Side-chain swaps in a minibinder against a bacterial DUF669 protein

A phenylalanine on a strand, in a neighbourhood rich in acidic side chains, marks this site on a bacterial DUF669 domain-containing protein. The binder was a helical design of 90 residues. All structures and outcomes here were computed, and none was checked by experiment.

Target sequence: MSLKDLANQTLENFNPQTDNASQQEAQGLPEGEFDVVLNSIKFHVYDSGYECIALDCEVIAGDNVGQHEFININLDPDFVAKDEKGNPYKLYEKYPNLLTTNIKYISQLAFATGVTLEEDDWEDMISLGQAFNDQEAKGSQFILEVSKSQNKAKTKTYTNYVFAKYADDPFGAGNQIEVSDEDIPF

Starting binder: SEEQREVRREIYRTLKEVRSKLQERGLEKEAQVVTNAIQYFLDDPERARRNGSYGGQSKEQLIAKLERVIEDQGLMDEDAERLLELARAQ

In silico complex, binder last:
């Protein structure tokens, strides 16, 4: 294979403006349990208008030490996604379990980082982000469990998380949060 | 502080309402001005101020653009005026 052929193959779906060359083939953590530190948690808005609670989790021990898992948790009940044909639809109207999963992620994360969320904190993502910031969630250490699942056609892989508190945490019940291909057919 | 947190929530709420009205009218370019404001004031206002990273605009330029969009679409009301007052104070 010539350099030209290899470059064409490598760059076919690579955007040098937005993609990371070092992460093209090894996106995200593999399946497993990881000791992580929360480098940051904040409300974030992408140029597309996508809003989320954005996490930077960094592995602090083991074979993957220094690797980051960037997790975006969207909590906009009115979020509009696009199907395979580019048609807009309300994601959580069609797949409500995705929103409830994200809510459970936030609840697990709060427990794992020692944050108490009050009713008013759930008003919007700004309020949630402020609660985590006010209670100094940054720098907290916890166990991040990563698992992968696929849709029925095995054309898409989805990453699932458990945010588990250290030490004597019966919250291993956080393994209850699971998103199946029945919940995400796209 | 608690006051600053309440101001941020008020700014966000009003910006979302304005953007929603613009989107209902199919005014996506105008809605993007509001998205840029949300980025500037609520994502990382210190980073944006230091770098001019949200389109290279100053706070004053962004607010002027936002005010113009609101005025041009007939969306200026007490809440929008309050929004602009709070944004200028940031």
């Amino acid at each position: 294979m010539s350099l030209k052929d290899l470059a064409n193959q490598t760059l076919e779906n690579f955007n040098p403006q937005t993609d990371n060359a070092s992460q093209q083939e090894a996106q995200g953590l593999p399946e497993g349990e990881f000791d992580v530190v929360l480098n940051s948690i904040k409300f974030h808005v992408y140029d597309s208008g996508y809003e989320c609670i954005a996490l930077d989790c960094e592995v602090i021990a083991g074979d993957n030490v220094g690797q980051h898992e960037f997790i975006n948790i969207n909590l906009d009940p009115d979020f509009v996604a696009k199907d395979e044909k580019g048609n807009p639809y309300k994601l959580y109207e069609k797949y409500p379990n995705l929103l409830t999963t994200n809510i459970k992620y936030i609840s697990q994360l709060a427990f794992a980082t020692g944050v108490t969320l009050e009713e008013d904190d759930w008003e919007d993502m700004i309020s949630l982000g402020q609660a985590f910031n006010d209670q100094e969630a940054k720098g907290s250490q916890f166990i991040l469990e990563v698992s992968k699942s696929q849709n029925k056609a095995k054309t898409k892989t989805y990453t699932n998380y458990v945010f588990a508190k250290y030490a004597d945490d019966p919250f291993g019940a956080g393994n209850q949060i699971e998103v199946s291909d029945e919940d995400i057919p796209f | 502080s608690e006051e600053q947190r309440e101001v941020r929530r008020e700014i966000y709420r009003t910006l979302k309402e304005v953007r929603s009205k613009l989107q209902e009218r199919g005014l996506e370019k105008e809605a993007q001005v509001v998205t840029n404001a949300i980025q500037y004031f609520l994502d990382d206002p210190e980073r944006a101020r230091r770098n001019g990273s949200y389109g290279g605009q100053s706070k004053e330029q962004l607010i002027a653009k936002l005010e113009r969009v609101i005025e041009d679409q007939g969306l200026m009301d007490e809440d929008a005026e309050r929004l602009l007052e709070l944004a200028r104070a940031q």

At the start, the binder's first helix faced target Phe43, Glu51 and the stretch from Asp124 to Asp134, while its second lay along target Lys42 to Asp47. Each variant was built on the best design so far, the incumbent, and compared with it.

Y12F/K16R left predicted affinity about level and was not kept. On the first helix, Phe12 preserved the tyrosine's packing against target Phe43, Glu51, Asp124 and Ile126 but lacked its hydrogen bond to Glu51. Arg16 extended the lysine's salt bridging from Glu51 to target Asp76. Either both swaps mattered little or they offset each other.

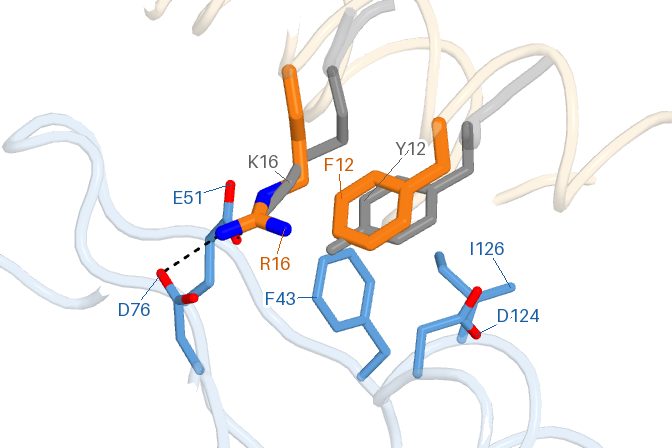
Y12F/K16R near target Phe43, Glu51, Asp76, Asp124 and Ile126, with old side chains gray, new ones orange and target residues blue. These views use one predicted model apiece and draw its polar contacts as dashes; the text counts only contacts that most of the models share.

R19K was predicted to bind better and became the incumbent. Arg19, on the first helix, had formed a salt bridge with target Glu51, whereas the lysine only grazed Gly49 and Glu51. Binder Lys16 now packed against Glu51, so the smaller side chain may have eased crowding around that acid.

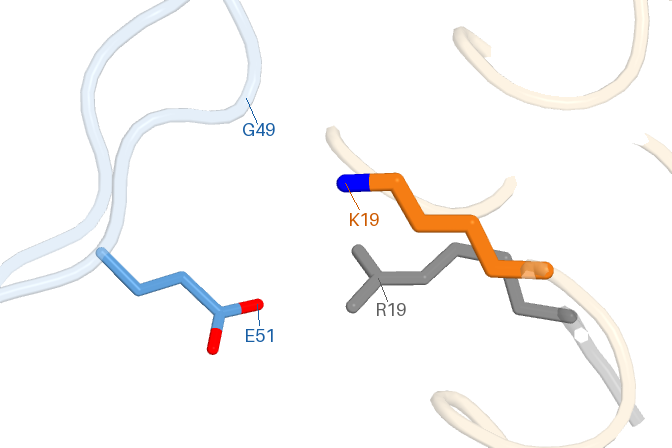
R19K beside target Gly49 and Glu51.

With T35L/R47Q the modelled interface deteriorated, and the pair was dropped. Leu35, on the second helix, packed on target Gly49, which threonine had merely brushed; position 47, on the third, made no lasting contact before or after. Binder Gln32 lost its hydrogen bond to the target Asp47 backbone, and binder Ile38 left target Phe43. The cost could not be assigned to either swap.

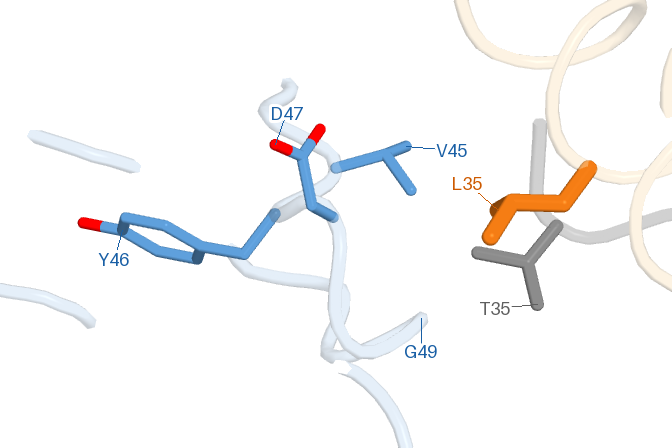
T35L beside target Val45, Tyr46, Asp47 and Gly49.

D43K was expected to reduce affinity sharply and was discarded. Binder Asp43, on the second helix, had paired with target Lys42 and hydrogen-bonded to His44 and the Val45 backbone. Lysine held none of these contacts, probably because it cannot accept hydrogen bonds and brought positive charge toward a target lysine.

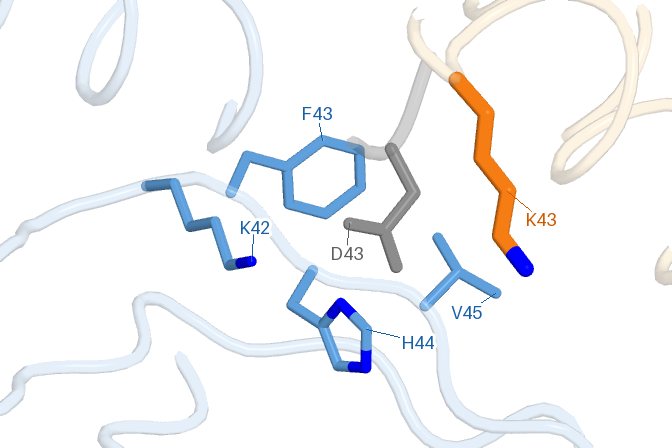
D43K beside target Lys42, Phe43, His44 and Val45.

K16H proved superior by the score and was carried forward. Lys16 had bridged target Glu51 and Asp76; histidine hydrogen-bonded to both, added Asp78 and packed on Asp76. Binder Lys19 also engaged target Glu51 and the Gly49 backbone. A compact polar ring seemed to fit this acidic cluster more closely than a long, flexible cation.

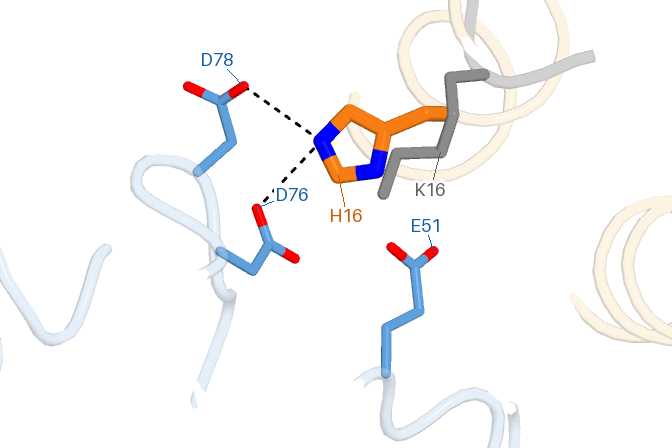
K16H among target Glu51, Asp76 and Asp78.

For T35H, predicted binding was far worse, and the incumbent stayed. Where threonine had packed only on target Gly49, histidine added Val45 and a hydrogen bond to the Tyr46 backbone. However, binder His16 lost its bonds to target Glu51 and Asp78, and binder Gln32 its backbone bond. The ring may have been too bulky here, disturbing its neighbours.

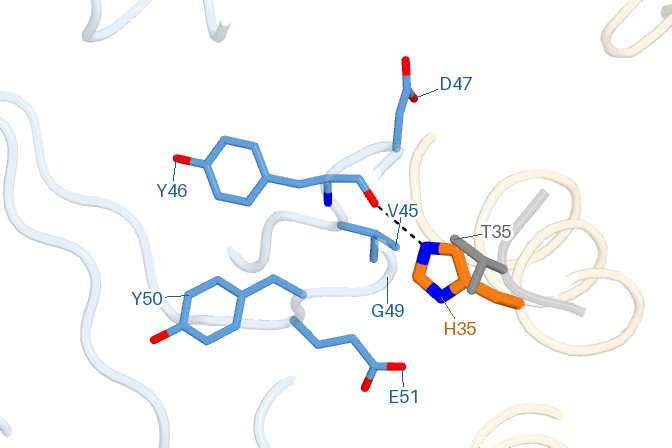
T35H beside the target stretch from Val45 to Glu51.

Q39R made no appreciable difference to the score and was set aside. On the second helix, arginine turned the glutamine's hydrogen bond with target Asp47 into a salt bridge and packed more widely. Binder Ile38 lost target Phe43 and binder Asp43 lost the Val45 backbone, which perhaps cancelled the gain.

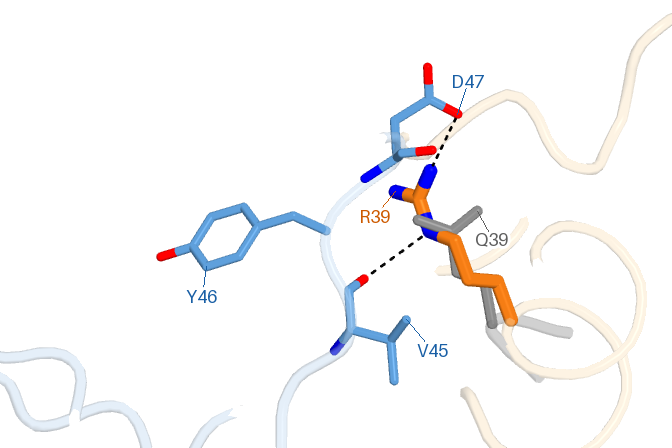
Q39R beside target Val45, Tyr46 and Asp47.

V7T/T35I was expected to enhance affinity, and both swaps entered the incumbent. Position 7, on the first helix, had no steady hold on the target in either form. Ile35 packed on target Gly49 as threonine had, while binder Leu42 regained target Phe43 and binder Lys19 reached Asp76. Isoleucine shares threonine's branching near the backbone, unlike leucine or histidine, and may have suited the space, though its effect was not isolated.

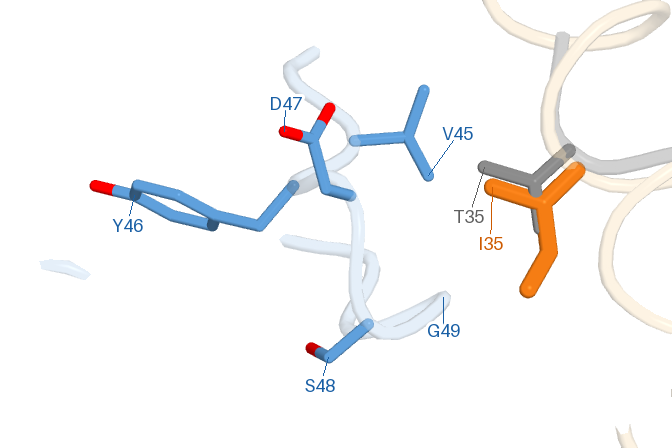
T35I beside the target stretch from Val45 to Gly49.

G55K came out inferior by the score and was rejected. In a binder loop, lysine formed a salt bridge to target Asp47 where glycine had made no stable contact. Binder Arg13 and Glu24, however, lost their bridges to target Asp124 and Lys90. The loop may have needed glycine's flexibility, or the new bridge may have tugged the binder aside.

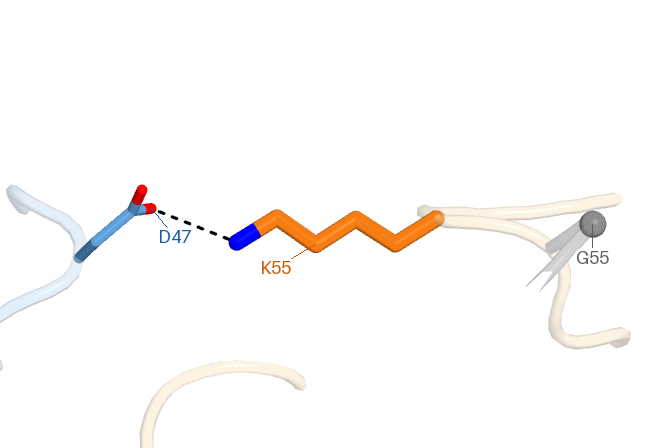
G55K near target Asp47, with the old binder superimposed on the new pose.

Under R9F/K19R the modelled interface deteriorated greatly, and neither swap was kept. On the first helix, Phe9 traded the arginine's hydrogen bond to target Gln130 for packing on Ile126 and Ser127. Arg19 retained the bridges to target Glu51 and Asp76 but lost the Gly49 backbone bond. This agreed with the earlier preference for lysine at 19, although Phe9 could also have been responsible.

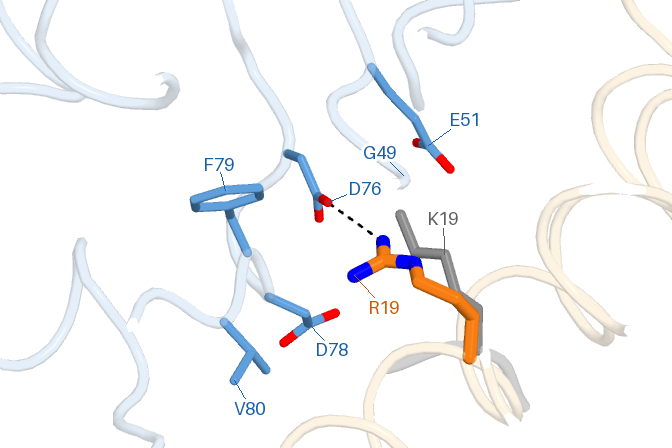
K19R near target Gly49, Glu51, Asp76, Asp78, Phe79 and Val80.

G55K/E71R was predicted to bind worse and went no further. Position 71, on the fourth helix, stayed clear of the target. Lys55 again bridged target Asp47, while binder Arg47 and Asn51 lost their bonds to it, suggesting that the lysine displaced existing partners.

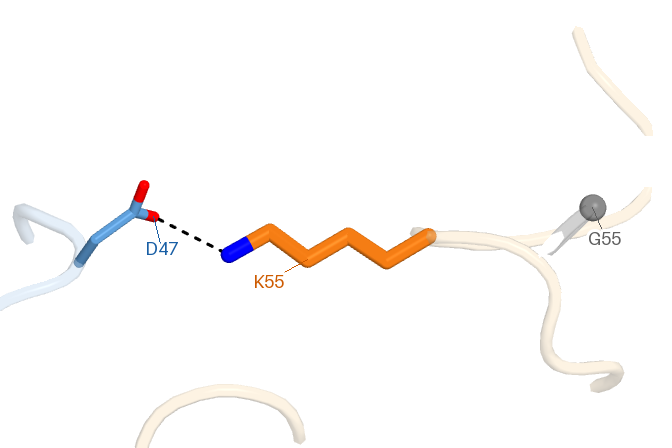
G55K near target Asp47, with the old binder overlaid on the new pose.

D77S left the score essentially unchanged and was not adopted. Neither side chain at this binder loop position engaged the target.

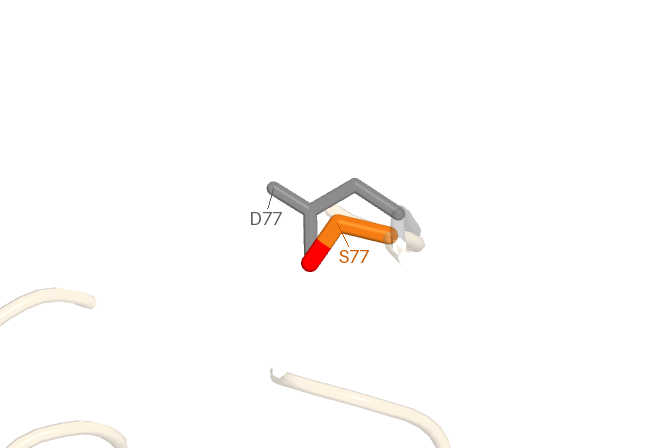
D77S, with no target residue near enough to draw.

K29A was likewise neutral for predicted affinity, so Lys29 remained. This second-helix position had no persistent target contact either way, and the loss of binder Glu24's packing on target Lys90 carried no evident cost.

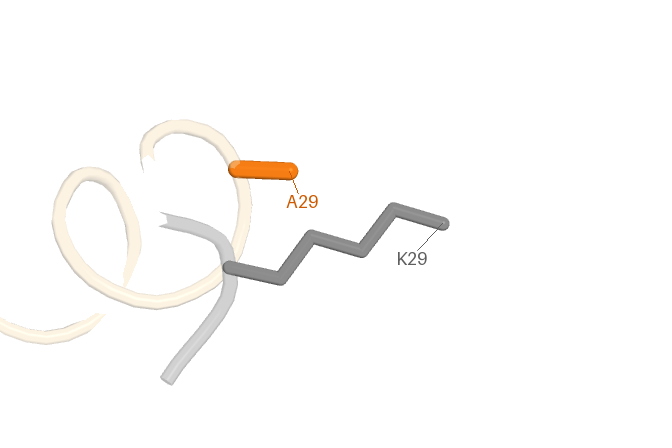
K29A, with no target residue within drawing range.

R5N was expected to reduce affinity and was dropped. Early in the first helix, Arg5 had packed on target Gln130 and formed a salt bridge with Asp134. Short, neutral asparagine scarcely reached Gln130, and binder Ile38 and Leu42 both left target Phe43. The arginine probably anchored this end of the interface.

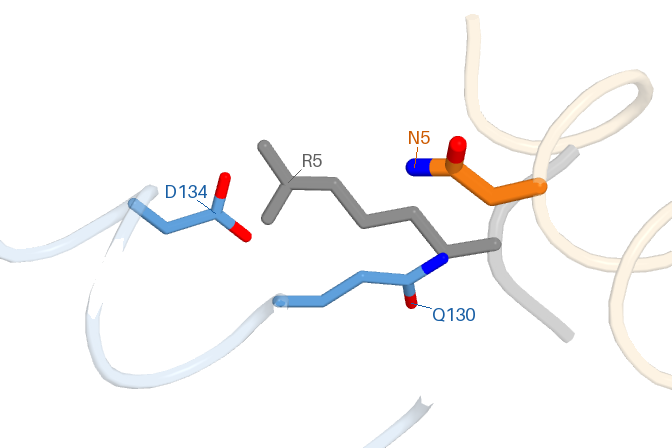
R5N beside target Gln130 and Asp134.

After E28D the modelled interface was about as good as before, and the incumbent stood. Both acids bridged target Lys82 from the second helix, suggesting that length mattered little there.

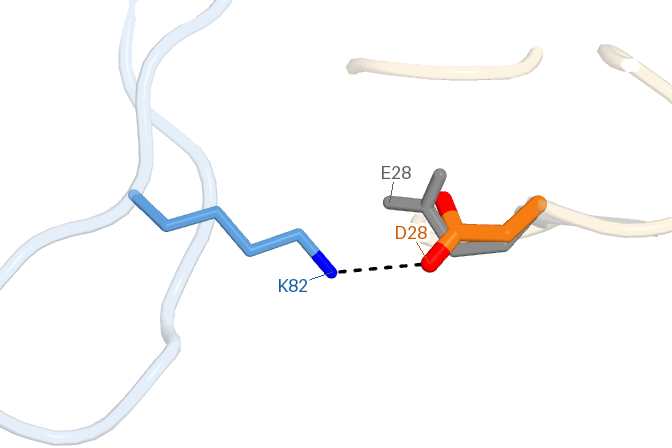
E28D beside target Lys82.

By the score, E24A/I70L was inferior, and it was discarded. Glu24, on the first helix, had packed and paired with target Lys90, which alanine hardly reached. Position 70, on the fourth helix, lay outside the interface throughout. The missing salt bridge was the likelier cause, but the swaps were not tested apart.

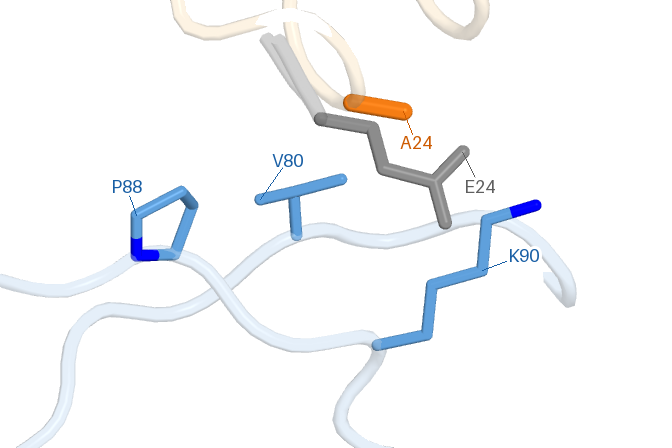
E24A near target Val80, Pro88 and Lys90.

Predicted binding was worse for Q39F/D43L, which was not kept. Both new side chains packed on target Val45, but the hydrogen bonds from position 39 to target Asp47 and from position 43 to His44 and the Val45 backbone vanished. Hydrophobic contact apparently could not replace polar pairing along this strand.

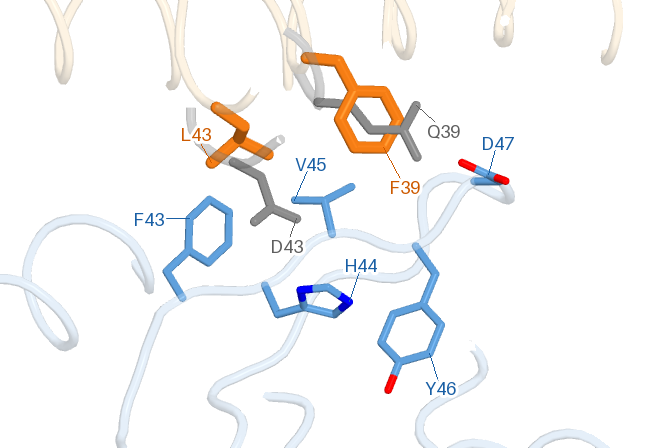
Q39F/D43L along the target stretch from Phe43 to Asp47.

Y12K was predicted to bind far worse and was rejected. Of the tyrosine's contacts with target Phe43, Glu51, Asp124 and Ile126, lysine retained only Ile126. The binder shifted, and its Arg13 and His16 lost target Asp124 and Asp76. Since phenylalanine had been tolerated alongside K16R, the aromatic ring seemed more important than the hydroxyl.

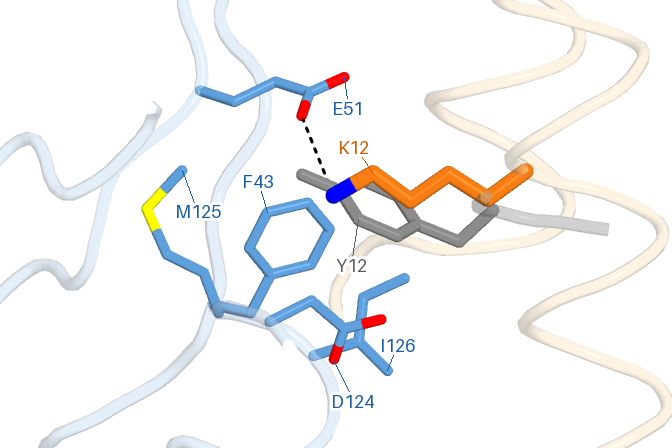
Y12K near target Phe43, Glu51, Asp124, Met125 and Ile126.

The best design overall carried V7T/K16H/R19K/T35I. It was far superior to the start by the score, and its interface was predicted with confidence.

Final binder: SEEQRETRREIYRTLHEVKSKLQERGLEKEAQVVINAIQYFLDDPERARRNGSYGGQSKEQLIAKLERVIEDQGLMDEDAERLLELARAQ

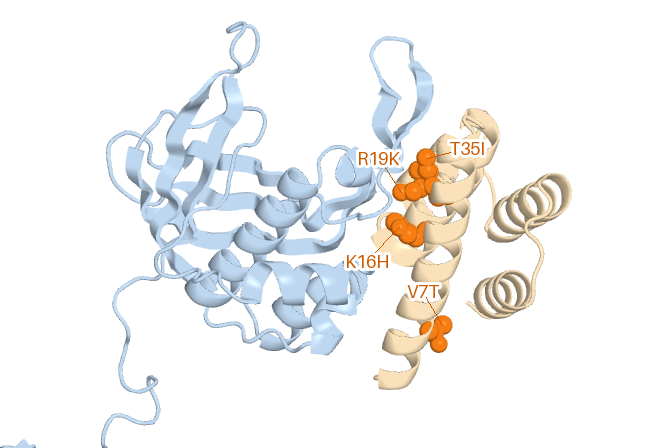
The final complex, with the target pale blue, the binder pale orange and side chains that differ from the start as orange spheres.

For this target, the predictions favored an aromatic ring at binder position 12, with binder Ile38 and Leu42 completing a hydrophobic patch over target Phe43 and Ile126. The acidic cluster of target Glu51, Asp76 and Asp78 was best served by histidine at binder 16 and lysine at 19. Along the target strand, the models preferred aspartate at binder 43, accepted glutamine or arginine at 39, and did best with a compact, branched residue at 35. At the rim they favored complementary charges: binder Arg5 against target Asp134 and, less certainly, binder acids at 24 and 28 against target Lys90 and Lys82.

The predictions argued against lysine at binder 12, 43 or 55, histidine at 35, a short neutral residue at 5, and making 39 and 43 hydrophobic together. A new contact was generally no gain in the models when it came at the expense of existing ones.